Interviewer: The target is a type II toxin-antitoxin system RelE/ParE family toxin from Bacteroidota: MKREVVITPLAFYEIENLFEFLVLKWNHKVKTKFSNKLNDIINLIADDPEMFPVSNKSRRIRKCVISKQSILFYKFNDKHIVILSLFDTRQDPNKINKIK

The starting binder is a nanobody, with both chains numbered sequentially: QVQLQESGGGLVQAGGSLRLSCAASGSTSGIYLMGWYRQAPGKQRELVAAIRDNGIRAYANSVKGRFTISRDNAANTVYLQMNSLKPEDTAVYYCNVKKTVSDRSIADYWGQGTQVTVSS

Here is the predicted structure of the unmutated complex.
């Protein structure tokens, strides 16, 4: 049975803030393009969760570069893909240490 | 304009279950996120669960494994199945919907809230 994809409250907040930023700064077309790219990457992860490299912080946490500004952090088990963070690369790198 | 109709709240004993529903009507085109928030007296409103138009779900840590969010896209209705209820789940539960409205704006709609009370 295929793994369920679930996002954490942190990732939920980060995605919503980014989407609002993209709409206000640019337009819905830019937000939709990013949303489609994010969805495509999540589908790739669901098909092969080991496709992207492990994070330096933990062997169980993996990362995928979405864009120059965004890195997706996730983990998985037999039943779930858990999206941990959509990290803005312009933030303090020490905030990566809080992703679980 | 979007109108939200919540139902399913009430009084239940600890360990019990409730099912909330929220139907969206009106200008529902462009809805991309539906969810539930809650607010207990003296506390800030917090995310309980949300579901995107692509089916991806988010849950607060305090409800994970006990609550399940689902949606019926044809009916523009979101459901929250709440199992193993605890007194700390007591709050007013609000339905929330986000949609695109124009090229550069997002609209955020809230229900009036439904009380959930869990007695010990």
């Amino acid at each position: 049975m295929k793994r369920e994809v679930v996002i954490t409250p942190l990732a939920f907040y980060e995605i919503e803030n980014l989407f609002e930023f993209l709409v206000l700064k640019w337009n819905h077309k830019v937000k939709t393009k990013f949303s489609n790219k994010l969805n495509d990457i999540i589908n790739l992860i669901a098909d092969d969760p080991e496709m992207f490299p492990v994070s330096n912080k933990s062997r169980r946490i993996r990362k995928c570069v979405i864009s120059k500004q965004s890195i997706l952090f996730y983990k998985f088990n037999d039943k779930h893909i858990v999206i941990l963070s959509l990290f803005d690369t312009r933030q303090d790198p020490n905030k990566i240490n809080k992703i679980k | 304009q979007v109108q939200l109709q919540e139902s399913g709240g009430g009084l239940v004993q600890a360990g019990g279950s409730l099912r909330l529903s929220c139907a969206a009507s009106g200008s529902t085109s462009g809805i991309y996120l539906m969810g539930w928030y809650r607010q207990a007296p003296g506390k800030q409103r917090e995310l309980v669960a949300a579901i995107r138009d692509n089916g991806i779900r988010a849950y607060a840590n305090s409800v994970k494994g006990r609550f399940t969010i689902s949606r019926d896209n044809a009916a523009n209705t979101v459901y929250l199945q709440m199992n193993s209820l605890k007194p700390e789940d007591t709050a007013v539960y609000y339905c929330n919907v986000k949609k695109t409205v124009s090229d550069r704006s997002i609209a955020d709609y809230w229900g009036q809230g439904t009380q959930v009370t869990v007695s010990s």

Designer: The structures and binding effects described here may be plausible, but all are computed rather than measured.

Interviewer: What happens when the binder's CDR2 takes asparagine 54 to arginine and arginine 57 to tyrosine?

Designer: The candidate ranks lower than the starting sequence, which remains the parent. Arg54 only rests against target Asn39, where Asn54 makes a hydrogen bond. Tyr57 keeps the backbone bond to target Ile7 and leans on Glu4. The lost hydrogen bond may matter, but the mutations cannot be separated.

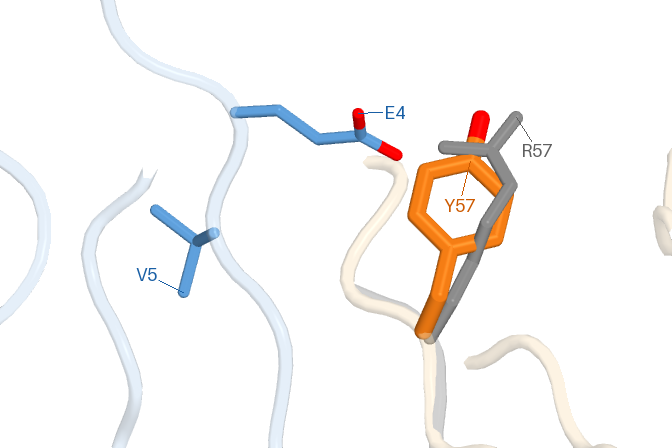
Arginine 57 to tyrosine near target Glu4 and Val5, with the old side chain gray, the new one orange and target residues blue. Only one of the repeated predictions is pictured each time, with dashes for its possible hydrogen bonds; the description keeps to bonds found in a majority of the models.

Interviewer: And threonine 100 to aspartate, in CDR3?

Designer: That is predicted to improve binding. Thr100 simply lies against target His28. Asp100 keeps that contact, adds a hydrogen bond to it and forms a salt bridge with target Lys31. A negative charge seems to suit this helical patch, and the candidate becomes the parent sequence.

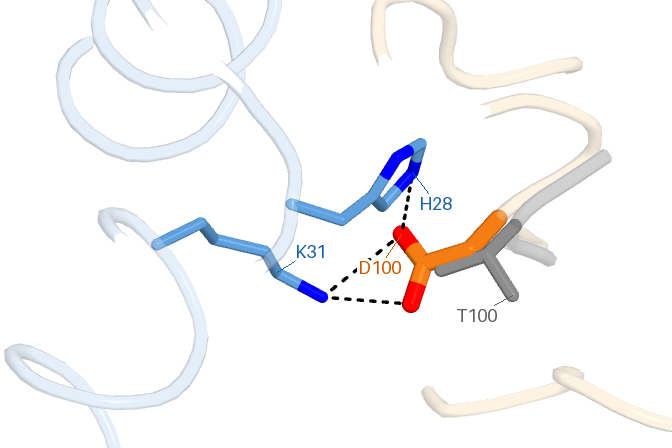
Threonine 100 to aspartate beside target His28 and Lys31.

Interviewer: What about isoleucine 56 to proline in CDR2, with lysine 98 to arginine in CDR3?

Designer: Together they give a better predicted binder, so both carry forward. Pro56 retains target Val5 and Ile7 while giving up Ile42, and binder Arg57 gains a backbone bond to Val5. Proline may steady the loop against that strand. Where the parent's Lys98 only grazes target Glu16, Arg98 bridges Glu16 and Glu20 with its broad charged tip. Binder Tyr32 also engages Glu16 and Phe19. Either mutation could be responsible.

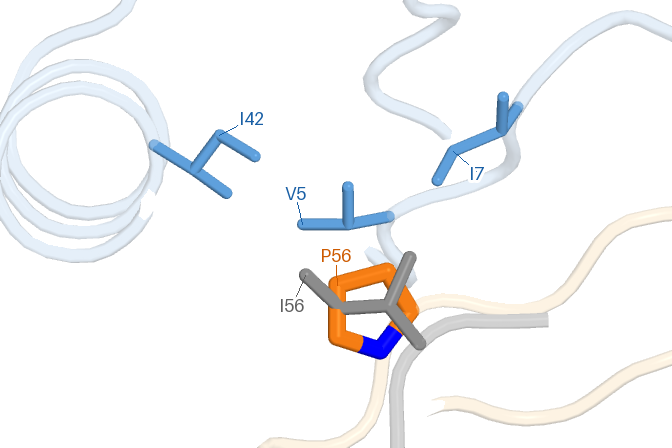
Isoleucine 56 to proline near target Val5, Ile7 and Ile42.

Interviewer: How does tyrosine 32 to alanine in CDR1 fare, alongside aspartate 103 to serine in CDR3?

Designer: The pair is predicted to weaken binding and is dropped. Alanine cannot replace the tyrosine's hydrogen bond to target Glu16 or its packing on Phe19. Ser103 gains a backbone bond to target His28, but binder Arg57 loses its links to Glu4 and Val5. Removing the ring is a likely cost, though it is not isolated.

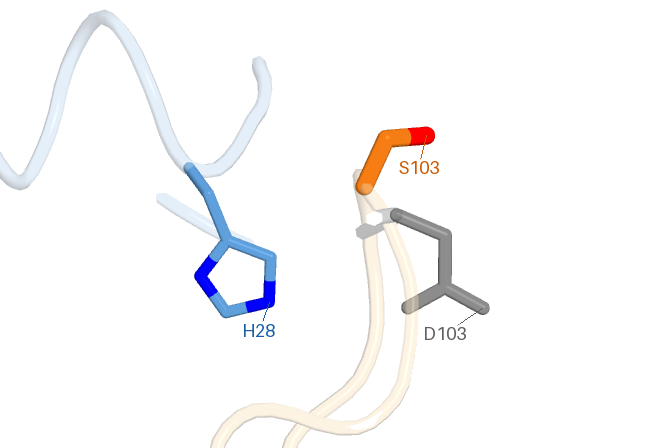
Aspartate 103 to serine beside target His28.

Interviewer: Suppose the binder takes proline 56 to isoleucine and aspartate 100 to glutamate.

Designer: It ranks far lower, so the parent stays. Ile56 regains target Ile42 but loses Val5, and neighbouring Arg57 lets go of Glu4 and Val5. The longer Glu100 keeps the salt bridge to target Lys31 without the hydrogen bond to His28. New bonds to His28 from the backbone of binder Ser102 and Ser105 apparently do not compensate.

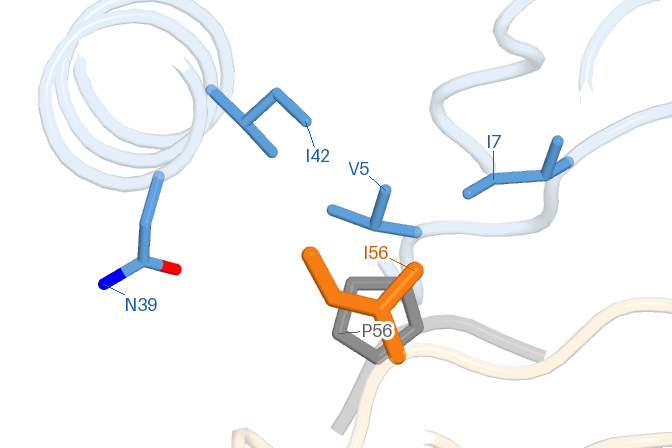
Proline 56 to isoleucine among target Val5, Ile7, Asn39 and Ile42.

Interviewer: What comes of leucine 33 to phenylalanine in CDR1, plus arginine 57 to glycine?

Designer: A much poorer predicted binder, and neither is kept. Phe33 touches target Phe12 and Glu16 as leucine does. Gly57, however, loses the salt bridge to target Glu4 and the backbone bonds to Val5 and Ile7. Glycine's flexibility may loosen the strand pairing, although the bulkier Phe33 could contribute.

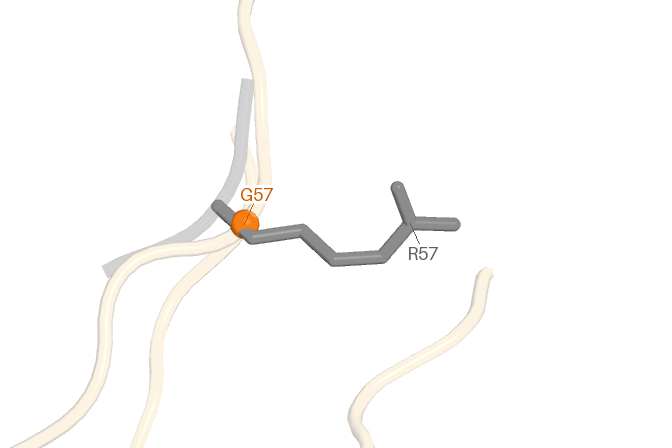
Arginine 57 to glycine, with the old binder laid onto the new pose and no target residue close enough to draw.

Interviewer: And arginine 57 to leucine on its own?

Designer: It is predicted to impair binding, so arginine stays. Leu57 preserves both backbone bonds to the target strand but can only rest against Glu4. That suggests the salt bridge has value beyond the backbone pairing.

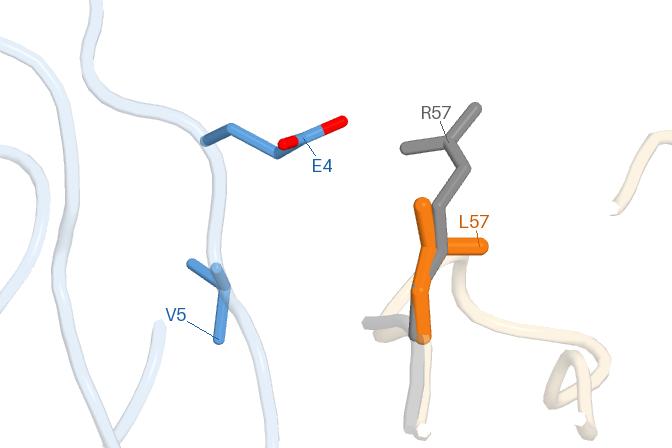
Arginine 57 to leucine beside target Glu4 and Val5.

Interviewer: What does aspartate 103 to proline do in CDR3?

Designer: The ranking is about the same, and the parent is unchanged. Asp103 only brushes target His28, whereas Pro103 makes a backbone hydrogen bond to it. Binder Ile106 also picks up target Glu20. The contacts do not explain why these additions bring no gain.

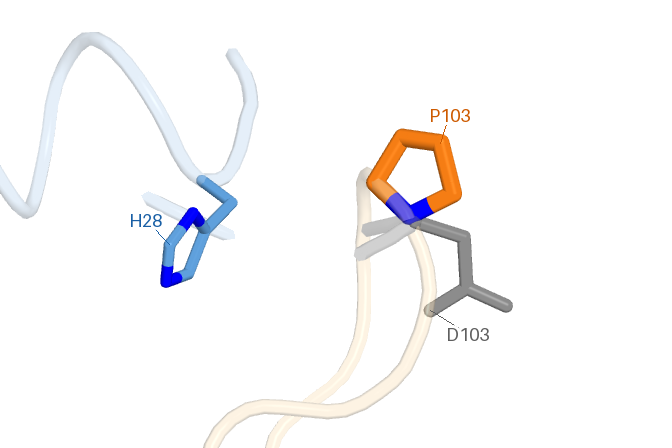
Aspartate 103 to proline beside target His28.

Interviewer: How about arginine 52 to tyrosine with aspartate 53 to serine, both in CDR2?

Designer: They are predicted to strengthen binding, and both enter the parent sequence. Arg52 offers a salt bridge to target Glu16. Tyr52 hydrogen-bonds to that glutamate and also packs against Ile7 and Phe12, serving both the polar and greasy parts of the site. Position 53 has no stable contact either way, though removing a negative charge near an acidic helix could also help.

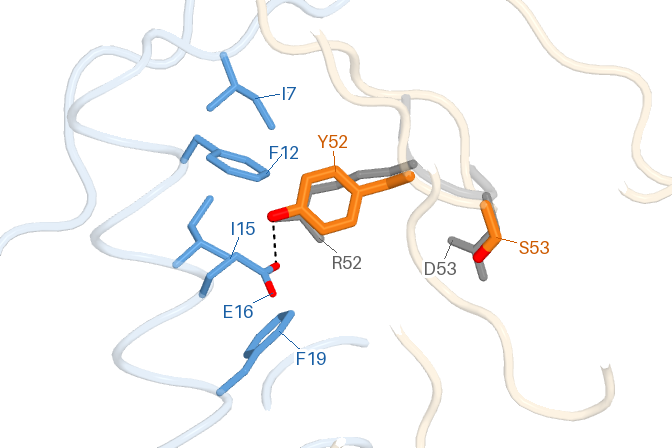
Arginine 52 to tyrosine and aspartate 53 to serine near target Ile7, Phe12, Ile15, Glu16 and Phe19.

Interviewer: What if CDR3 combines aspartate 100 to glutamate with aspartate 103 to proline?

Designer: That candidate ranks lower and is set aside. Glu100 contacts target His28 and Lys31 as this parent's aspartate does, and Pro103 adds a backbone bond to His28, so the contacts give no clear reason. Since the proline alone is neutral in the earlier parent, the longer acid is the likelier cause.

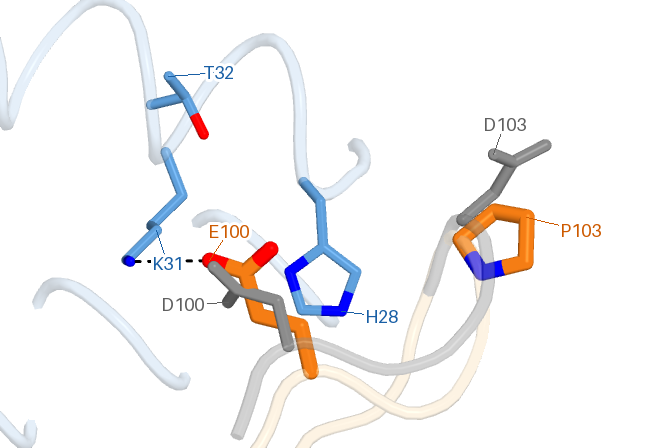
Aspartate 100 to glutamate and aspartate 103 to proline near target His28, Lys31 and Thr32.

Interviewer: And leucine 33 to glycine in CDR1, with alanine 58 to leucine in CDR2?

Designer: This is a far poorer predicted binder, with no reliable pose, and it is discarded. In the parent, both residues contact target Phe12, with Leu33 also on Glu16 and Ala58 on Ile7. Glycine might leave a hollow and leucine might crowd the strand, but the new contacts are unknown.

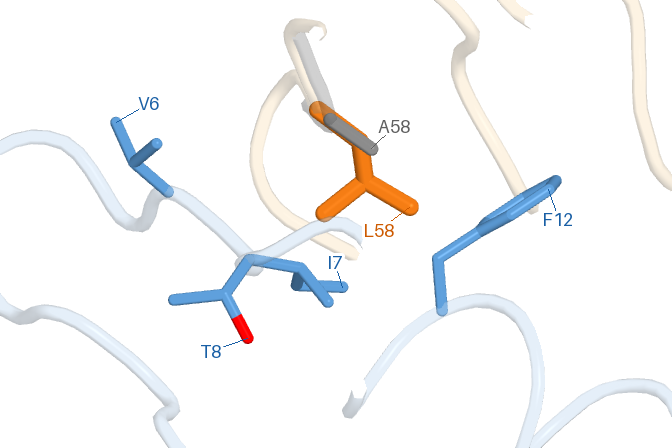
Alanine 58 to leucine, with the variant laid onto the earlier pose near target Val6, Ile7, Thr8 and Phe12.

Interviewer: What about tyrosine 59 to aspartate in CDR2 and arginine 98 to methionine in CDR3?

Designer: They are predicted to impair binding severely, so the parent stands. The candidate cannot be placed on the target with confidence. Tyr59 only skims target Val6, Ile7 and Pro9, while Arg98 pairs with Glu16 and Glu20. Uncharged methionine cannot make those salt bridges, and Asp59 adds an acid near nonpolar residues. Either could hurt.

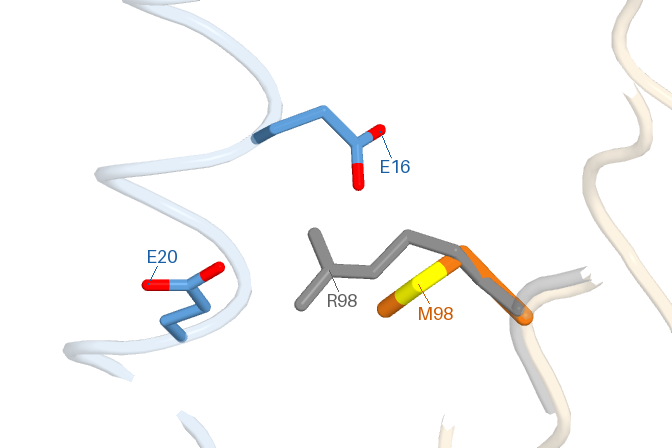
Arginine 98 to methionine, with the variant laid onto the earlier pose near target Glu16 and Glu20.

Interviewer: How does the binder take leucine 33 to isoleucine and tyrosine 52 to phenylalanine?

Designer: Predicted binding weakens, and both are left out. Ile33 keeps target Phe12 and Glu16. Phe52 still packs on Ile7 and Phe12 and adds Ile15, but has no hydroxyl to bond with Glu16. Binder Tyr32 loses Glu16 too. The polar network around that glutamate probably matters, though isoleucine's branching may play a part.

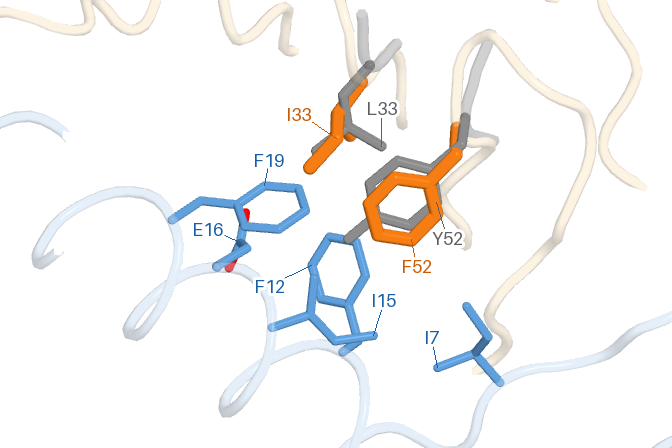
Tyrosine 52 to phenylalanine and leucine 33 to isoleucine near target Ile7, Phe12, Ile15, Glu16 and Phe19.

Interviewer: And isoleucine 106 to leucine, in CDR3?

Designer: Predicted binding is essentially unchanged, so isoleucine remains. Both side chains lie against target Phe19, Glu20 and Val23. This stretch of helix appears to accept either hydrophobic shape.

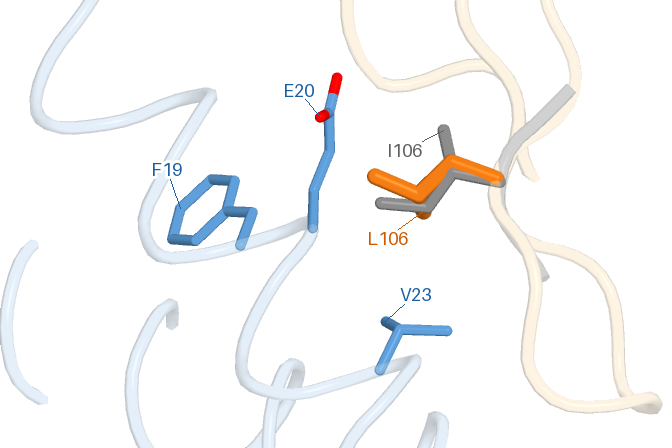
Isoleucine 106 to leucine against target Phe19, Glu20 and Val23.

Interviewer: What does alanine 58 to valine do in CDR2?

Designer: It ranks about level with the parent, which keeps alanine. Val58 maintains the packing on target Ile7 and Phe12 and also reaches Pro9. There seems to be room for a slightly larger nonpolar group, but no clear reward.

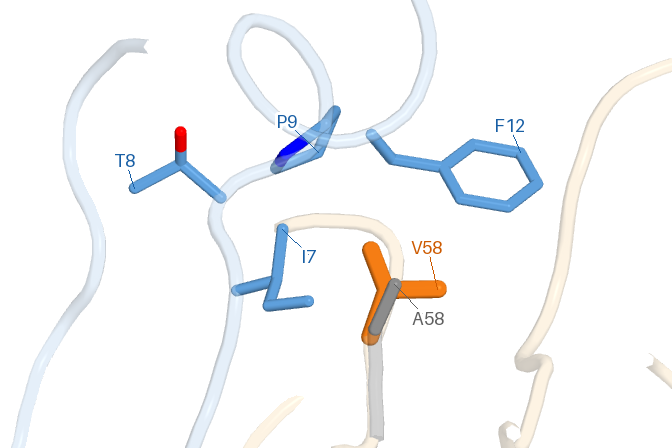
Alanine 58 to valine near target Ile7, Thr8, Pro9 and Phe12.

Interviewer: Suppose CDR2 takes tyrosine 52 to lysine and proline 56 to valine.

Designer: The candidate ranks much lower and goes no further. Lys52 forms a salt bridge with target Glu16 and touches Ile7, but loses Phe12. Val56 covers target Val5 and Ile7 as proline does. A charge may be a poor substitute for the ring, and losing proline's rigidity could add to the cost.

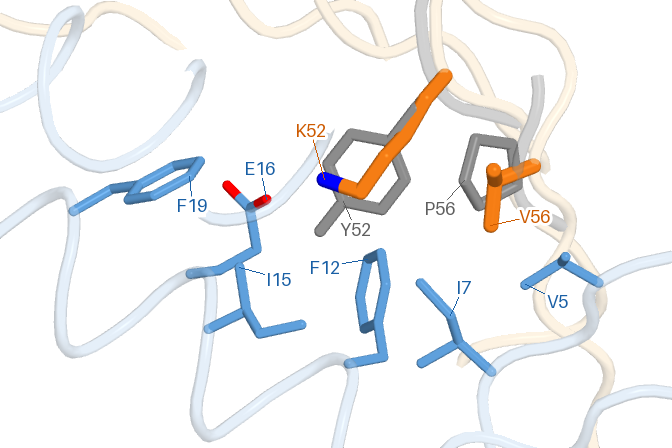
Tyrosine 52 to lysine and proline 56 to valine near target Val5, Ile7, Phe12, Ile15, Glu16 and Phe19.

Interviewer: What about alanine 58 to glutamate in CDR2, with serine 105 to tyrosine in CDR3?

Designer: That gives a much poorer predicted binder with no trustworthy pose, so neither is adopted. Glutamate would push a charge into the nonpolar spot beside target Ile7 and Phe12, which seems unfavorable. Ser105 hardly reaches target Val23, but a bulky tyrosine there could also interfere.

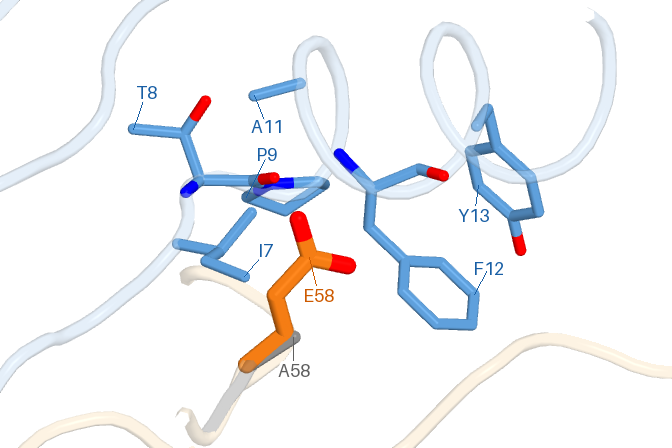
Alanine 58 to glutamate, with the variant laid onto the earlier pose near target Ile7, Thr8, Pro9, Ala11, Phe12 and Tyr13.

Interviewer: And serine 102 to threonine, in CDR3?

Designer: It makes no appreciable difference to the ranking, and serine stays. Ser102 just grazes target His28, and Thr102 has no lasting contact, so this position probably contributes little.

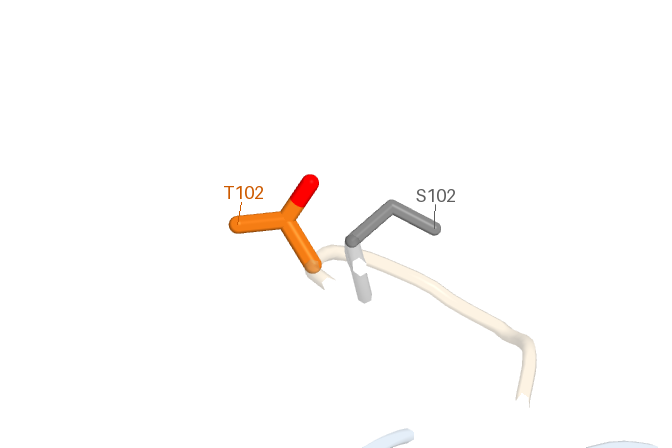
Serine 102 to threonine, with no target residue close enough to draw.

Interviewer: Which sequence is best overall?

Designer: The one carrying Tyr52, Ser53, Pro56, Arg98 and Asp100. It ranks far higher than the start, with a confidently predicted interface: QVQLQESGGGLVQAGGSLRLSCAASGSTSGIYLMGWYRQAPGKQRELVAAIYSNGPRAYANSVKGRFTISRDNAANTVYLQMNSLKPEDTAVYYCNVRKDVSDRSIADYWGQGTQVTVSS

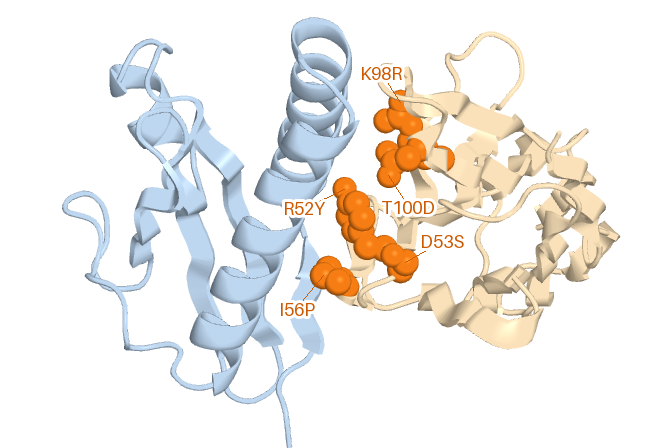
The final complex, with the target pale blue, the binder pale orange and side chains that differ from the start as orange spheres.

Interviewer: What does this target want from a binder?

Designer: The predictions favor a nonpolar centre flanked by matched charges. Binder Leu33, Tyr52 and a small nonpolar residue at 58 surround target Phe12, along with Ala50 and framework Leu47. Pro56 sits on the target strand, while Arg57 pairs with its backbone and reaches Glu4. Asn54 bonds to target Asn39.

Along the acidic helix, they favor tyrosines at binder positions 32 and 52, combining ring packing with hydrogen bonds to target Glu16, and Arg98 spanning Glu16 and Glu20. Isoleucine or leucine at 106 covers target Phe19 and Val23, and the short acid Asp100 meets His28 and Lys31.

They argue against leucine in place of Arg57. With less certainty, because these mutations come in pairs, they also disfavor glycine at 33 or 57, bulk or charge at 58, glutamate at 100, and giving up either tyrosine, Pro56 or the positive charge at 98.